The starting design was a nanobody (VHH) of 121 residues, modelled against a DUF1018 domain-containing protein.

Target sequence: MTAKPLSPAQLKKIQTMFGKLGFEPEDKQGIISSLTNGRATSTKDITFDEAKYLINYLVGQAEPDKVTYQEQCRKVIGRIYRLSYEIGMSYGDTPEDKLMNCAKINKFCRERGAVKKNINEMNLQELKKTHKQFEAILQNNFDNAIRQLIRKSINQKVVMK

Starting design: QVQLQESGGGLVQPGGSLRLSCAASGRTSDSDTYSWFRQAPGKEREFVATAIFSKGFTFYADSVQGRFTVSRDNAKNTVYLQMNSLKPEDTAVYYCAITLRRDSPPPPRYWGQGTQVTVSS

All structures and changes in binding described here came from calculation, not experiment. Numbering is sequential along each chain, rather than by antibody convention.

The binder lay across two target helices, making contact mostly through CDR2 and the adjoining framework. Its Phe57 and Phe59 covered a hydrophobic patch including target Phe23, Ile31, Leu35, Tyr53, Leu54, Tyr57 and Leu58. Its Lys55 and Arg101 reached an acidic edge around target Glu26 and Asp27. Each trial made one replacement in the working design, the best so far, and only improvements were carried forward.

## Trial 1: Thr58 to Tyr

Replacing Thr58 with Tyr in CDR2 was predicted to be a large loss for binding. The backbone hydrogen bond from this position to target Tyr57 survived, but the ring added no contact. Elsewhere, binder Pro107 met target Gln29, while binder Gln65 lost its hydrogen bond to target Tyr53. The bulkier residue may have disturbed its neighbours, though these changes hardly explain so large a drop.

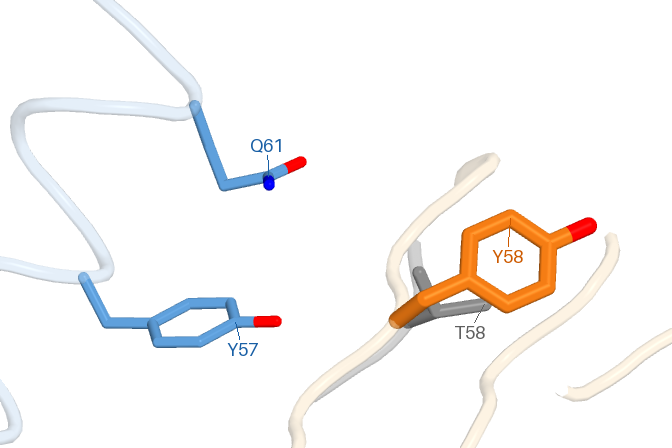
Thr58 to Tyr near target Tyr57 and Gln61, with the old side chain gray, the new one orange and target residues blue. Throughout, dashed lines are the polar contacts of just the one model drawn; the text goes by what most predictions agree on, which may be fewer bonds.

## Trial 2: Phe59 to Tyr

With Phe59 changed to Tyr, the modelled interface became much weaker. This CDR2 ring had nestled among target Ile31, Leu35, Tyr53, Leu54 and Tyr57, and the variant could not be placed reliably. Tyrosine adds only a hydroxyl, so I suspect the site had neither room nor a polar partner for it.

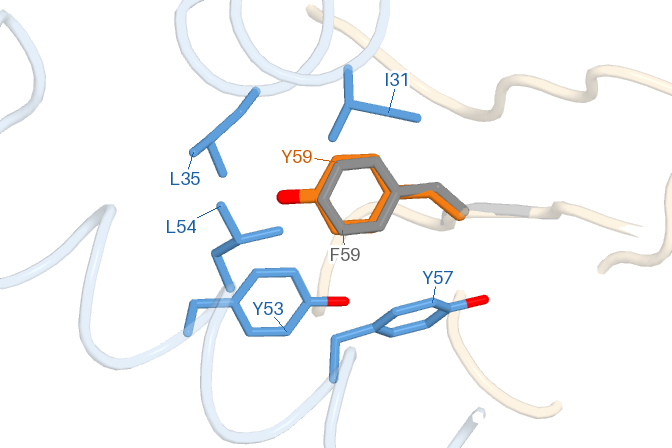
Phe59 to Tyr, overlaid on the earlier pose, with target Ile31, Leu35, Tyr53, Leu54 and Tyr57.

## Trial 3: Lys55 to Thr

In simulations, the Lys55 to Thr variant bound far less favorably than the working design. The CDR2 lysine had formed a salt bridge with target Asp27, hydrogen-bonded to the Gly22 backbone and rested against Phe23. No dependable pose emerged with threonine, which is short and neutral and presumably could not make those interactions.

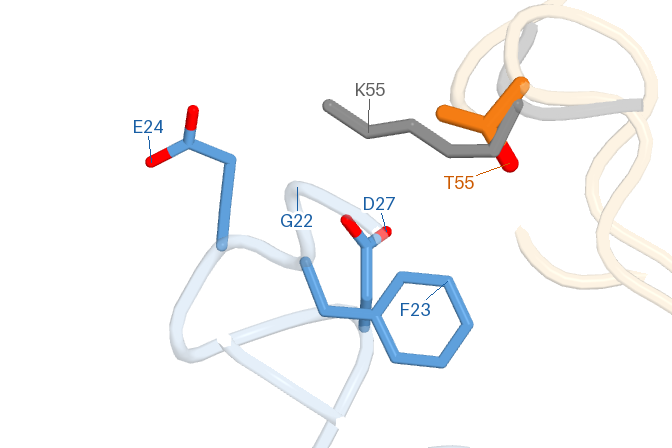
Lys55 to Thr, overlaid on the earlier pose, with target Gly22, Phe23, Glu24 and Asp27.

## Trial 4: Asp103 to Leu

Once Asp103 in CDR3 became Leu, the binder was expected to grip the target much more loosely. Neither residue made a lasting contact with the target, yet the binder shifted its position. The contacts leave this unexplained, although the aspartate may have helped shape the loop.

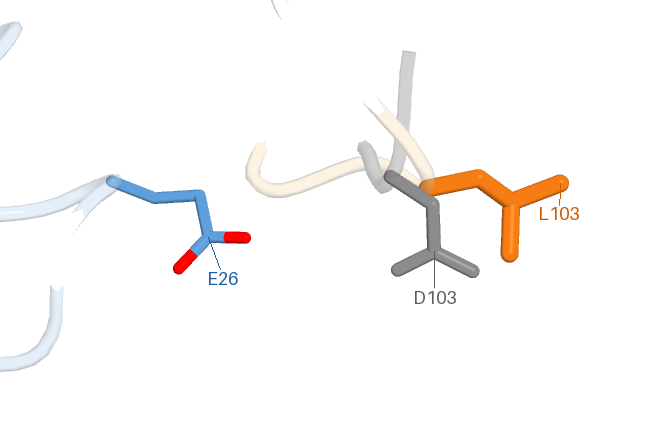
Asp103 to Leu, shown with target Glu26.

## Trial 5: Lys55 to Gln

According to the prediction, Lys55 to Gln made the binder much worse at holding the target, and its placement became uncertain. Glutamine retains much of lysine's reach and can donate hydrogen bonds, but cannot form a salt bridge with target Asp27. Taken with the threonine result, this suggested that the positive charge mattered.

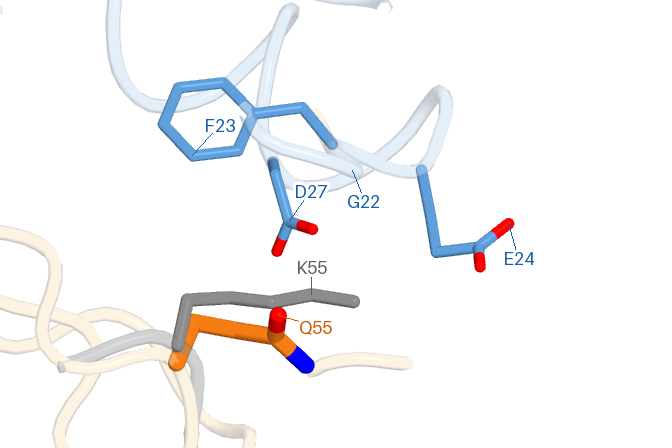
Lys55 to Gln, overlaid on the earlier pose, with target Gly22, Phe23, Glu24 and Asp27.

## Trial 6: Phe57 to Leu

Introducing Leu in place of Phe57 in CDR2 sharply lowered predicted binding. The ring had touched target Phe23, Ile31, Tyr57, Leu58 and Gln61, bridging a loop and both helices. Leucine gave no trustworthy pose. It is hydrophobic too, but probably lacked the broad, flat face needed to span those residues.

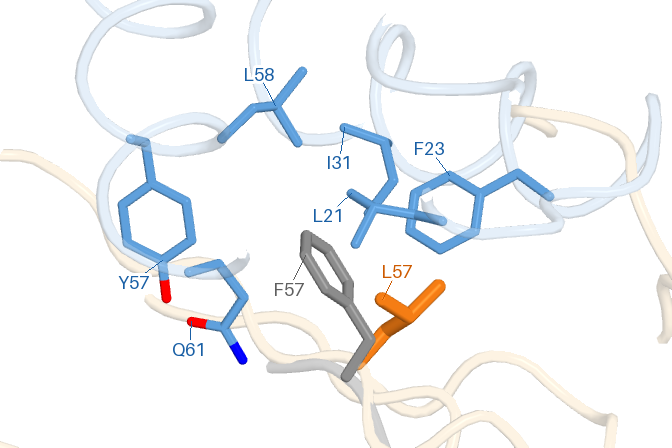
Phe57 to Leu, overlaid on the earlier pose, with target Leu21, Phe23, Ile31, Tyr57, Leu58 and Gln61.

## Trial 7: Arg101 to His

Arg101 to His, in CDR3, was a predicted gain for binding. The arginine had leaned on target Glu26 and formed salt bridges with Glu26 and Asp27. Histidine traded these for a hydrogen bond to target Glu24, and binder Lys55 lost its bond to the target's Gly22 backbone.

The contacts alone do not account for the gain. Exposed salt bridges often contribute little, because the charges must shed water to pair, and the compact histidine may have fitted this edge more easily. This variant became the working design.

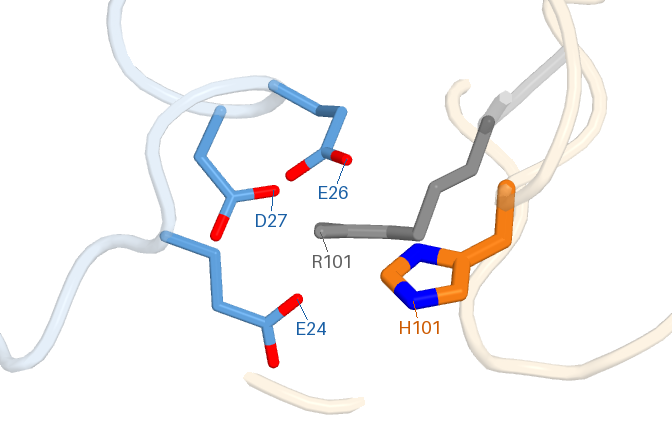
Arg101 to His, shown with target Glu24, Glu26 and Asp27.

## Trial 8: Pro106 to Gly

With Pro106 in CDR3 changed to Gly, the computed interface was neither clearly stronger nor weaker. Proline had rested against target Gln29 and Ser33, whereas glycine only grazed Ser33 and Thr41. That packing apparently contributed little, and the working design kept its proline.

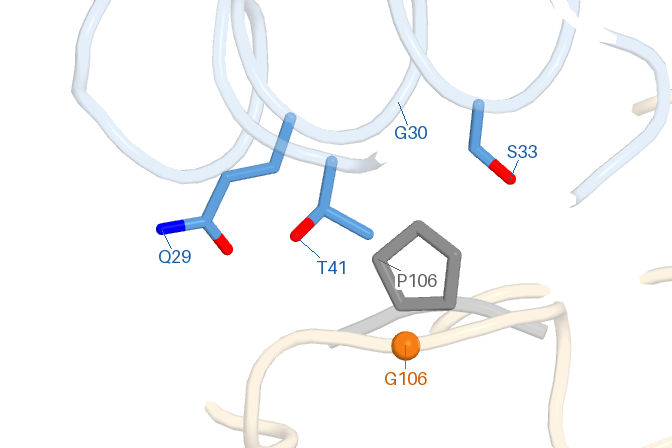
Pro106 to Gly, shown with target Gln29, Gly30, Ser33 and Thr41.

## Trial 9: Ile52 to Glu

The Ile52 to Glu variant bound far less favorably than the working design in simulations. This CDR2 isoleucine had lain against target Asp27, and with glutamate the complex had no reliable arrangement. A likely cost was putting a charged group, here one matching the aspartate's charge, where a compact nonpolar side chain had fitted.

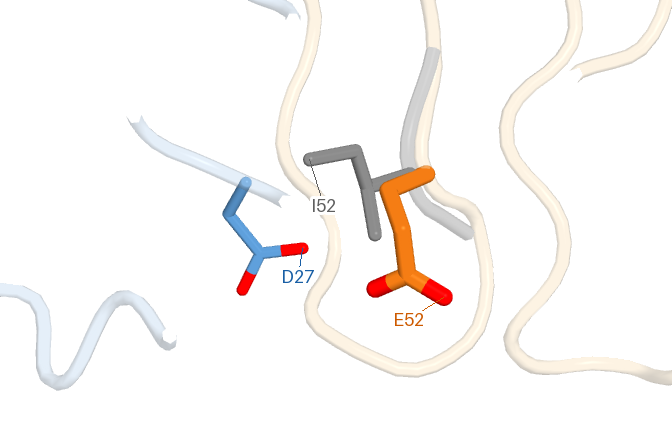
Ile52 to Glu, overlaid on the earlier pose, with target Asp27.

## Trial 10: Phe57 to Tyr

After binder Phe57 was changed to Tyr, the predicted grip was much looser. The phenylalanine had been in contact with target Phe23, Ile31, Tyr57 and Leu58, and the variant could not be positioned with confidence. Aromatic character was evidently not enough, perhaps because the hydroxyl crowded these residues or was cut off from water.

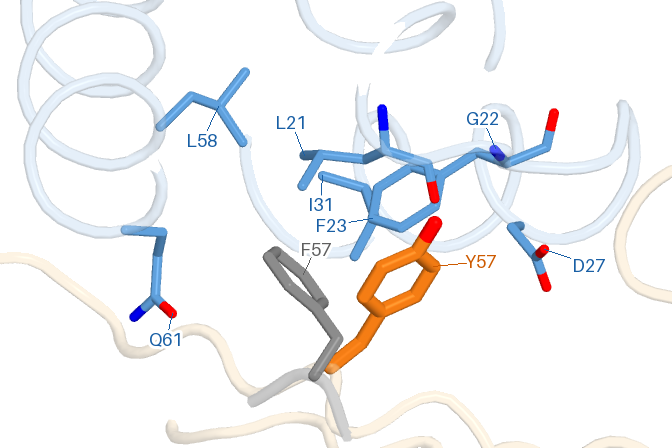
Phe57 to Tyr, overlaid on the earlier pose, with target Leu21, Gly22, Phe23, Asp27, Ile31, Leu58 and Gln61.

## Trial 11: Ile52 to Arg

By the calculation, Ile52 to Arg left the binder far worse at holding the target. Arginine could in principle pair with target Asp27, which the isoleucine had touched, but no credible pose resulted. Since both charges had now fared badly, I would infer that this position depended on compact, nonpolar packing.

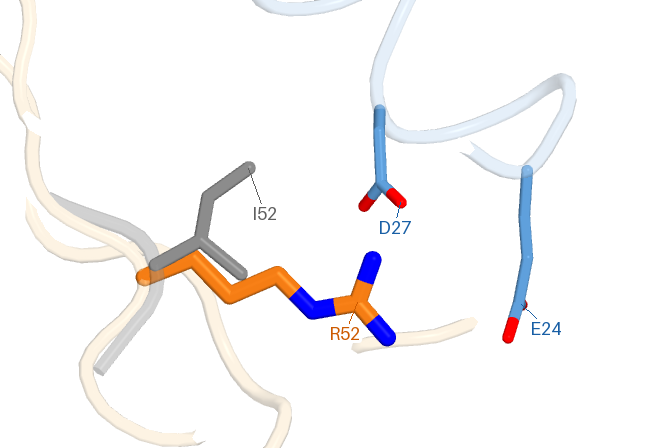
Ile52 to Arg, overlaid on the earlier pose, with target Glu24 and Asp27.

## Trial 12: Phe59 to Met

Introducing Met for Phe59 greatly reduced modelled binding. Methionine kept the contacts with target Leu35 and Tyr57 but gave up Ile31, Tyr53 and Leu54. Binder Phe57 also lost target Leu58, while binder Thr58 and Gln65 lost their backbone hydrogen bond and packing, respectively, with target Tyr57.

New contacts appeared from binder Thr33, Ser35 and Phe37 to target Gly30, Ser34 and Asn37, in that order, but did not compensate. The slim, flexible side chain seemed to underfill the site, loosening the hold on the helix carrying target Tyr57.

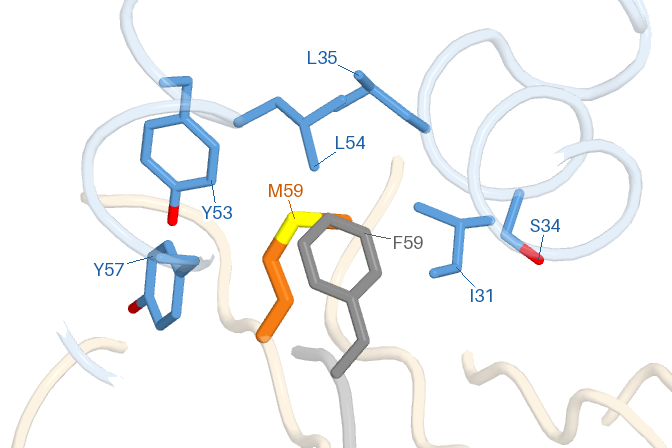
Phe59 to Met, shown with target Ile31, Ser34, Leu35, Tyr53, Leu54 and Tyr57.

## Trial 13: Phe59 to Tyr

Phe59 to Tyr, now in the design carrying His101, was a large predicted loss for binding. As before, the ring's close fit around target Ile31, Leu35 and Leu54 gave way to an uncertain pose. The change in CDR3 had apparently made this site no more tolerant of a hydroxyl.

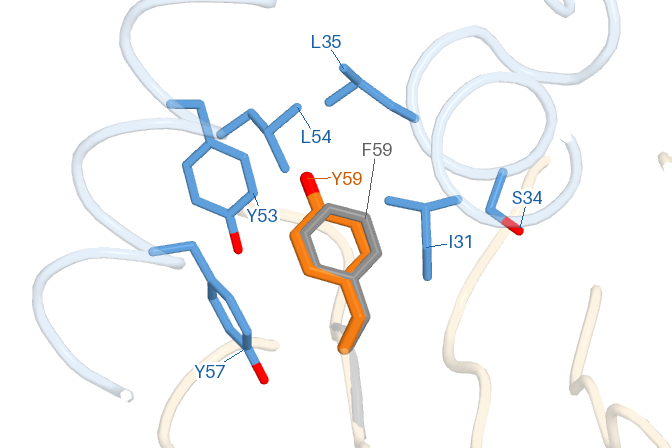
Phe59 to Tyr, overlaid on the earlier pose, with target Ile31, Ser34, Leu35, Tyr53, Leu54 and Tyr57.

## Trial 14: Phe59 to Ser

With Ser replacing Phe59, the predicted interface became far weaker, and the binder could not be placed dependably. Small and polar, serine would leave the hydrophobic surface between the two target helices largely uncovered. Alongside tyrosine and methionine, it pointed to a need for both phenylalanine's shape and its nonpolar character.

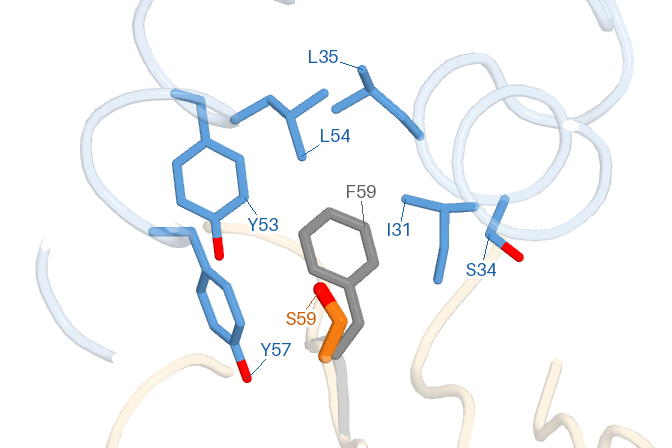
Phe59 to Ser, overlaid on the earlier pose, with target Ile31, Ser34, Leu35, Tyr53, Leu54 and Tyr57.

## Trial 15: Phe57 to Asn

Simulated with the target, the Phe57 to Asn variant bound much less favorably than the working design. No firm pose remained to inspect. A short, polar amide was presumably a poor substitute for a ring lying against target Phe23, Ile31, Tyr57 and Leu58.

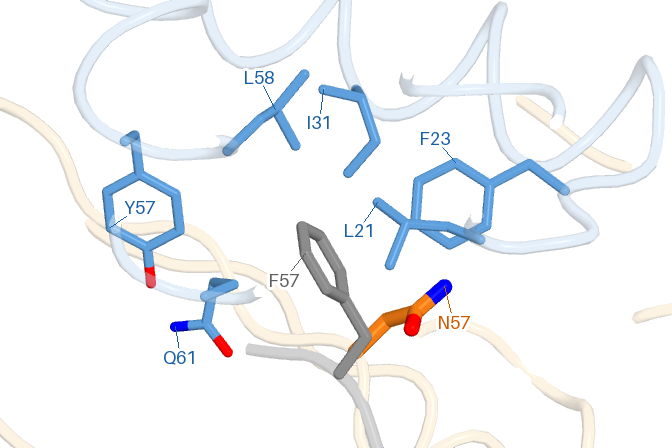
Phe57 to Asn, overlaid on the earlier pose, with target Leu21, Phe23, Ile31, Tyr57, Leu58 and Gln61.

## Trial 16: Phe57 to Leu

Once Phe57 became Leu in the design carrying His101, the binder was expected to grip far more loosely. Its position was again unresolved, consistent with leucine being too small to bridge from target Phe23 to Tyr57 and Leu58.

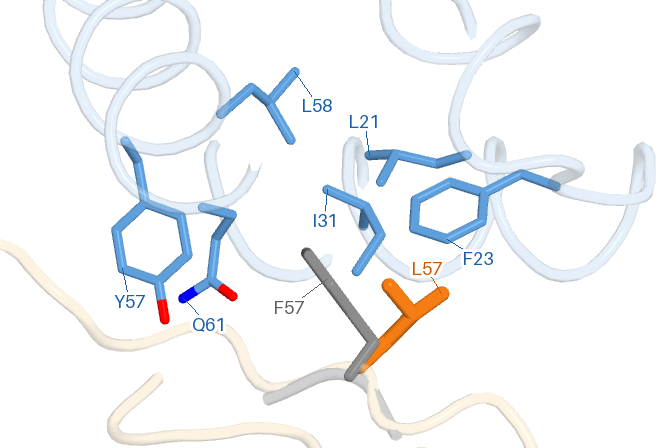
Phe57 to Leu, overlaid on the earlier pose, with target Leu21, Phe23, Ile31, Tyr57, Leu58 and Gln61.

## Trial 17: Phe57 to Ile

According to the prediction, Phe57 to Ile made the binder much worse at holding the target, with no convincing pose. Isoleucine branches close to the backbone and, like leucine, offers no flat face to target Phe23 and Tyr57. Together, the replacements here suggested a site closely matched to an unsubstituted aromatic ring.

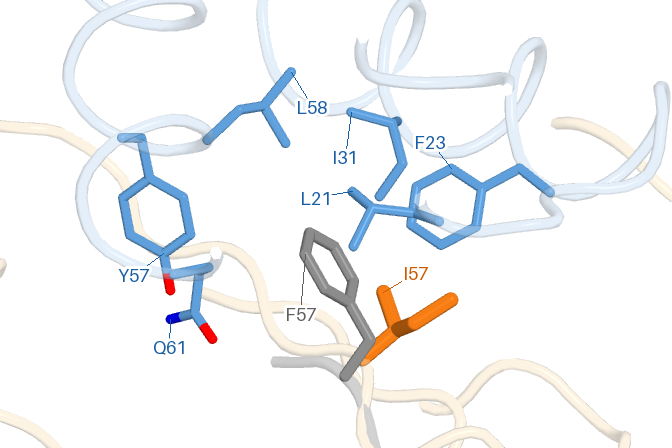
Phe57 to Ile, overlaid on the earlier pose, with target Leu21, Phe23, Ile31, Tyr57, Leu58 and Gln61.

## Trial 18: Thr33 to Ile

Introducing Ile for Thr33 in CDR1 raised predicted binding. Threonine had made no persistent contact with the target, whereas isoleucine brushed its Glu26, Asp27 and Gly30. The slightly larger, nonpolar side chain may have filled some space beside the helix, where glycine leaves room, though such light contacts explain the gain only tentatively. The replacement was kept.

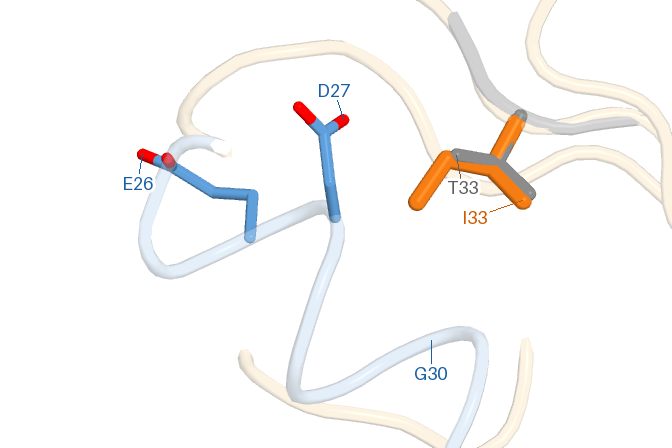
Thr33 to Ile, with the old binder overlaid on the new pose, beside target Glu26, Asp27 and Gly30.

The best design overall combined Arg101 to His with Thr33 to Ile. It had a confidently modelled interface and was predicted to bind far better than the starting design.

Final design: QVQLQESGGGLVQPGGSLRLSCAASGRTSDSDIYSWFRQAPGKEREFVATAIFSKGFTFYADSVQGRFTVSRDNAKNTVYLQMNSLKPEDTAVYYCAITLHRDSPPPPRYWGQGTQVTVSS

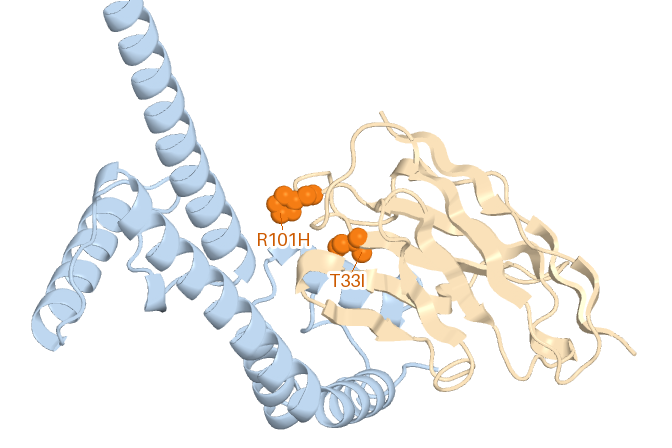
The whole final complex, with the target pale blue, the binder pale orange and the side chains that differ from the start as orange spheres.

The predictions favored a binder that covered this target's hydrophobic patch with two phenylalanines. In the final model, binder Phe57 met target Leu21, Phe23, Ile31, Tyr57 and Leu58, while binder Phe59 met target Ile31, Ser34, Leu35, Tyr53, Leu54 and Tyr57. They also favored a compact, nonpolar Ile52 against target Asp27 and Ile31, and a long, positive Lys55, which ended up paired with target Glu24 and Asp27.

Around this core, the binder's backbone hydrogen-bonded to the target: Arg45 and Phe47 to Asn37, Thr58 to Tyr57, and Tyr60 and Asp62 to Tyr53. Binder Thr50 added a hydrogen bond to target Ser34. The predicted gains came at the margins, from histidine at binder position 101 and isoleucine at 33, although neither was among the final model's firm contacts. Position 106 tolerated glycine.

On these predictions, the changes to avoid in the binder were smaller or hydroxyl-bearing side chains at 57 and 59, either charge at 52, a neutral residue at 55, tyrosine at 58 and leucine at 103.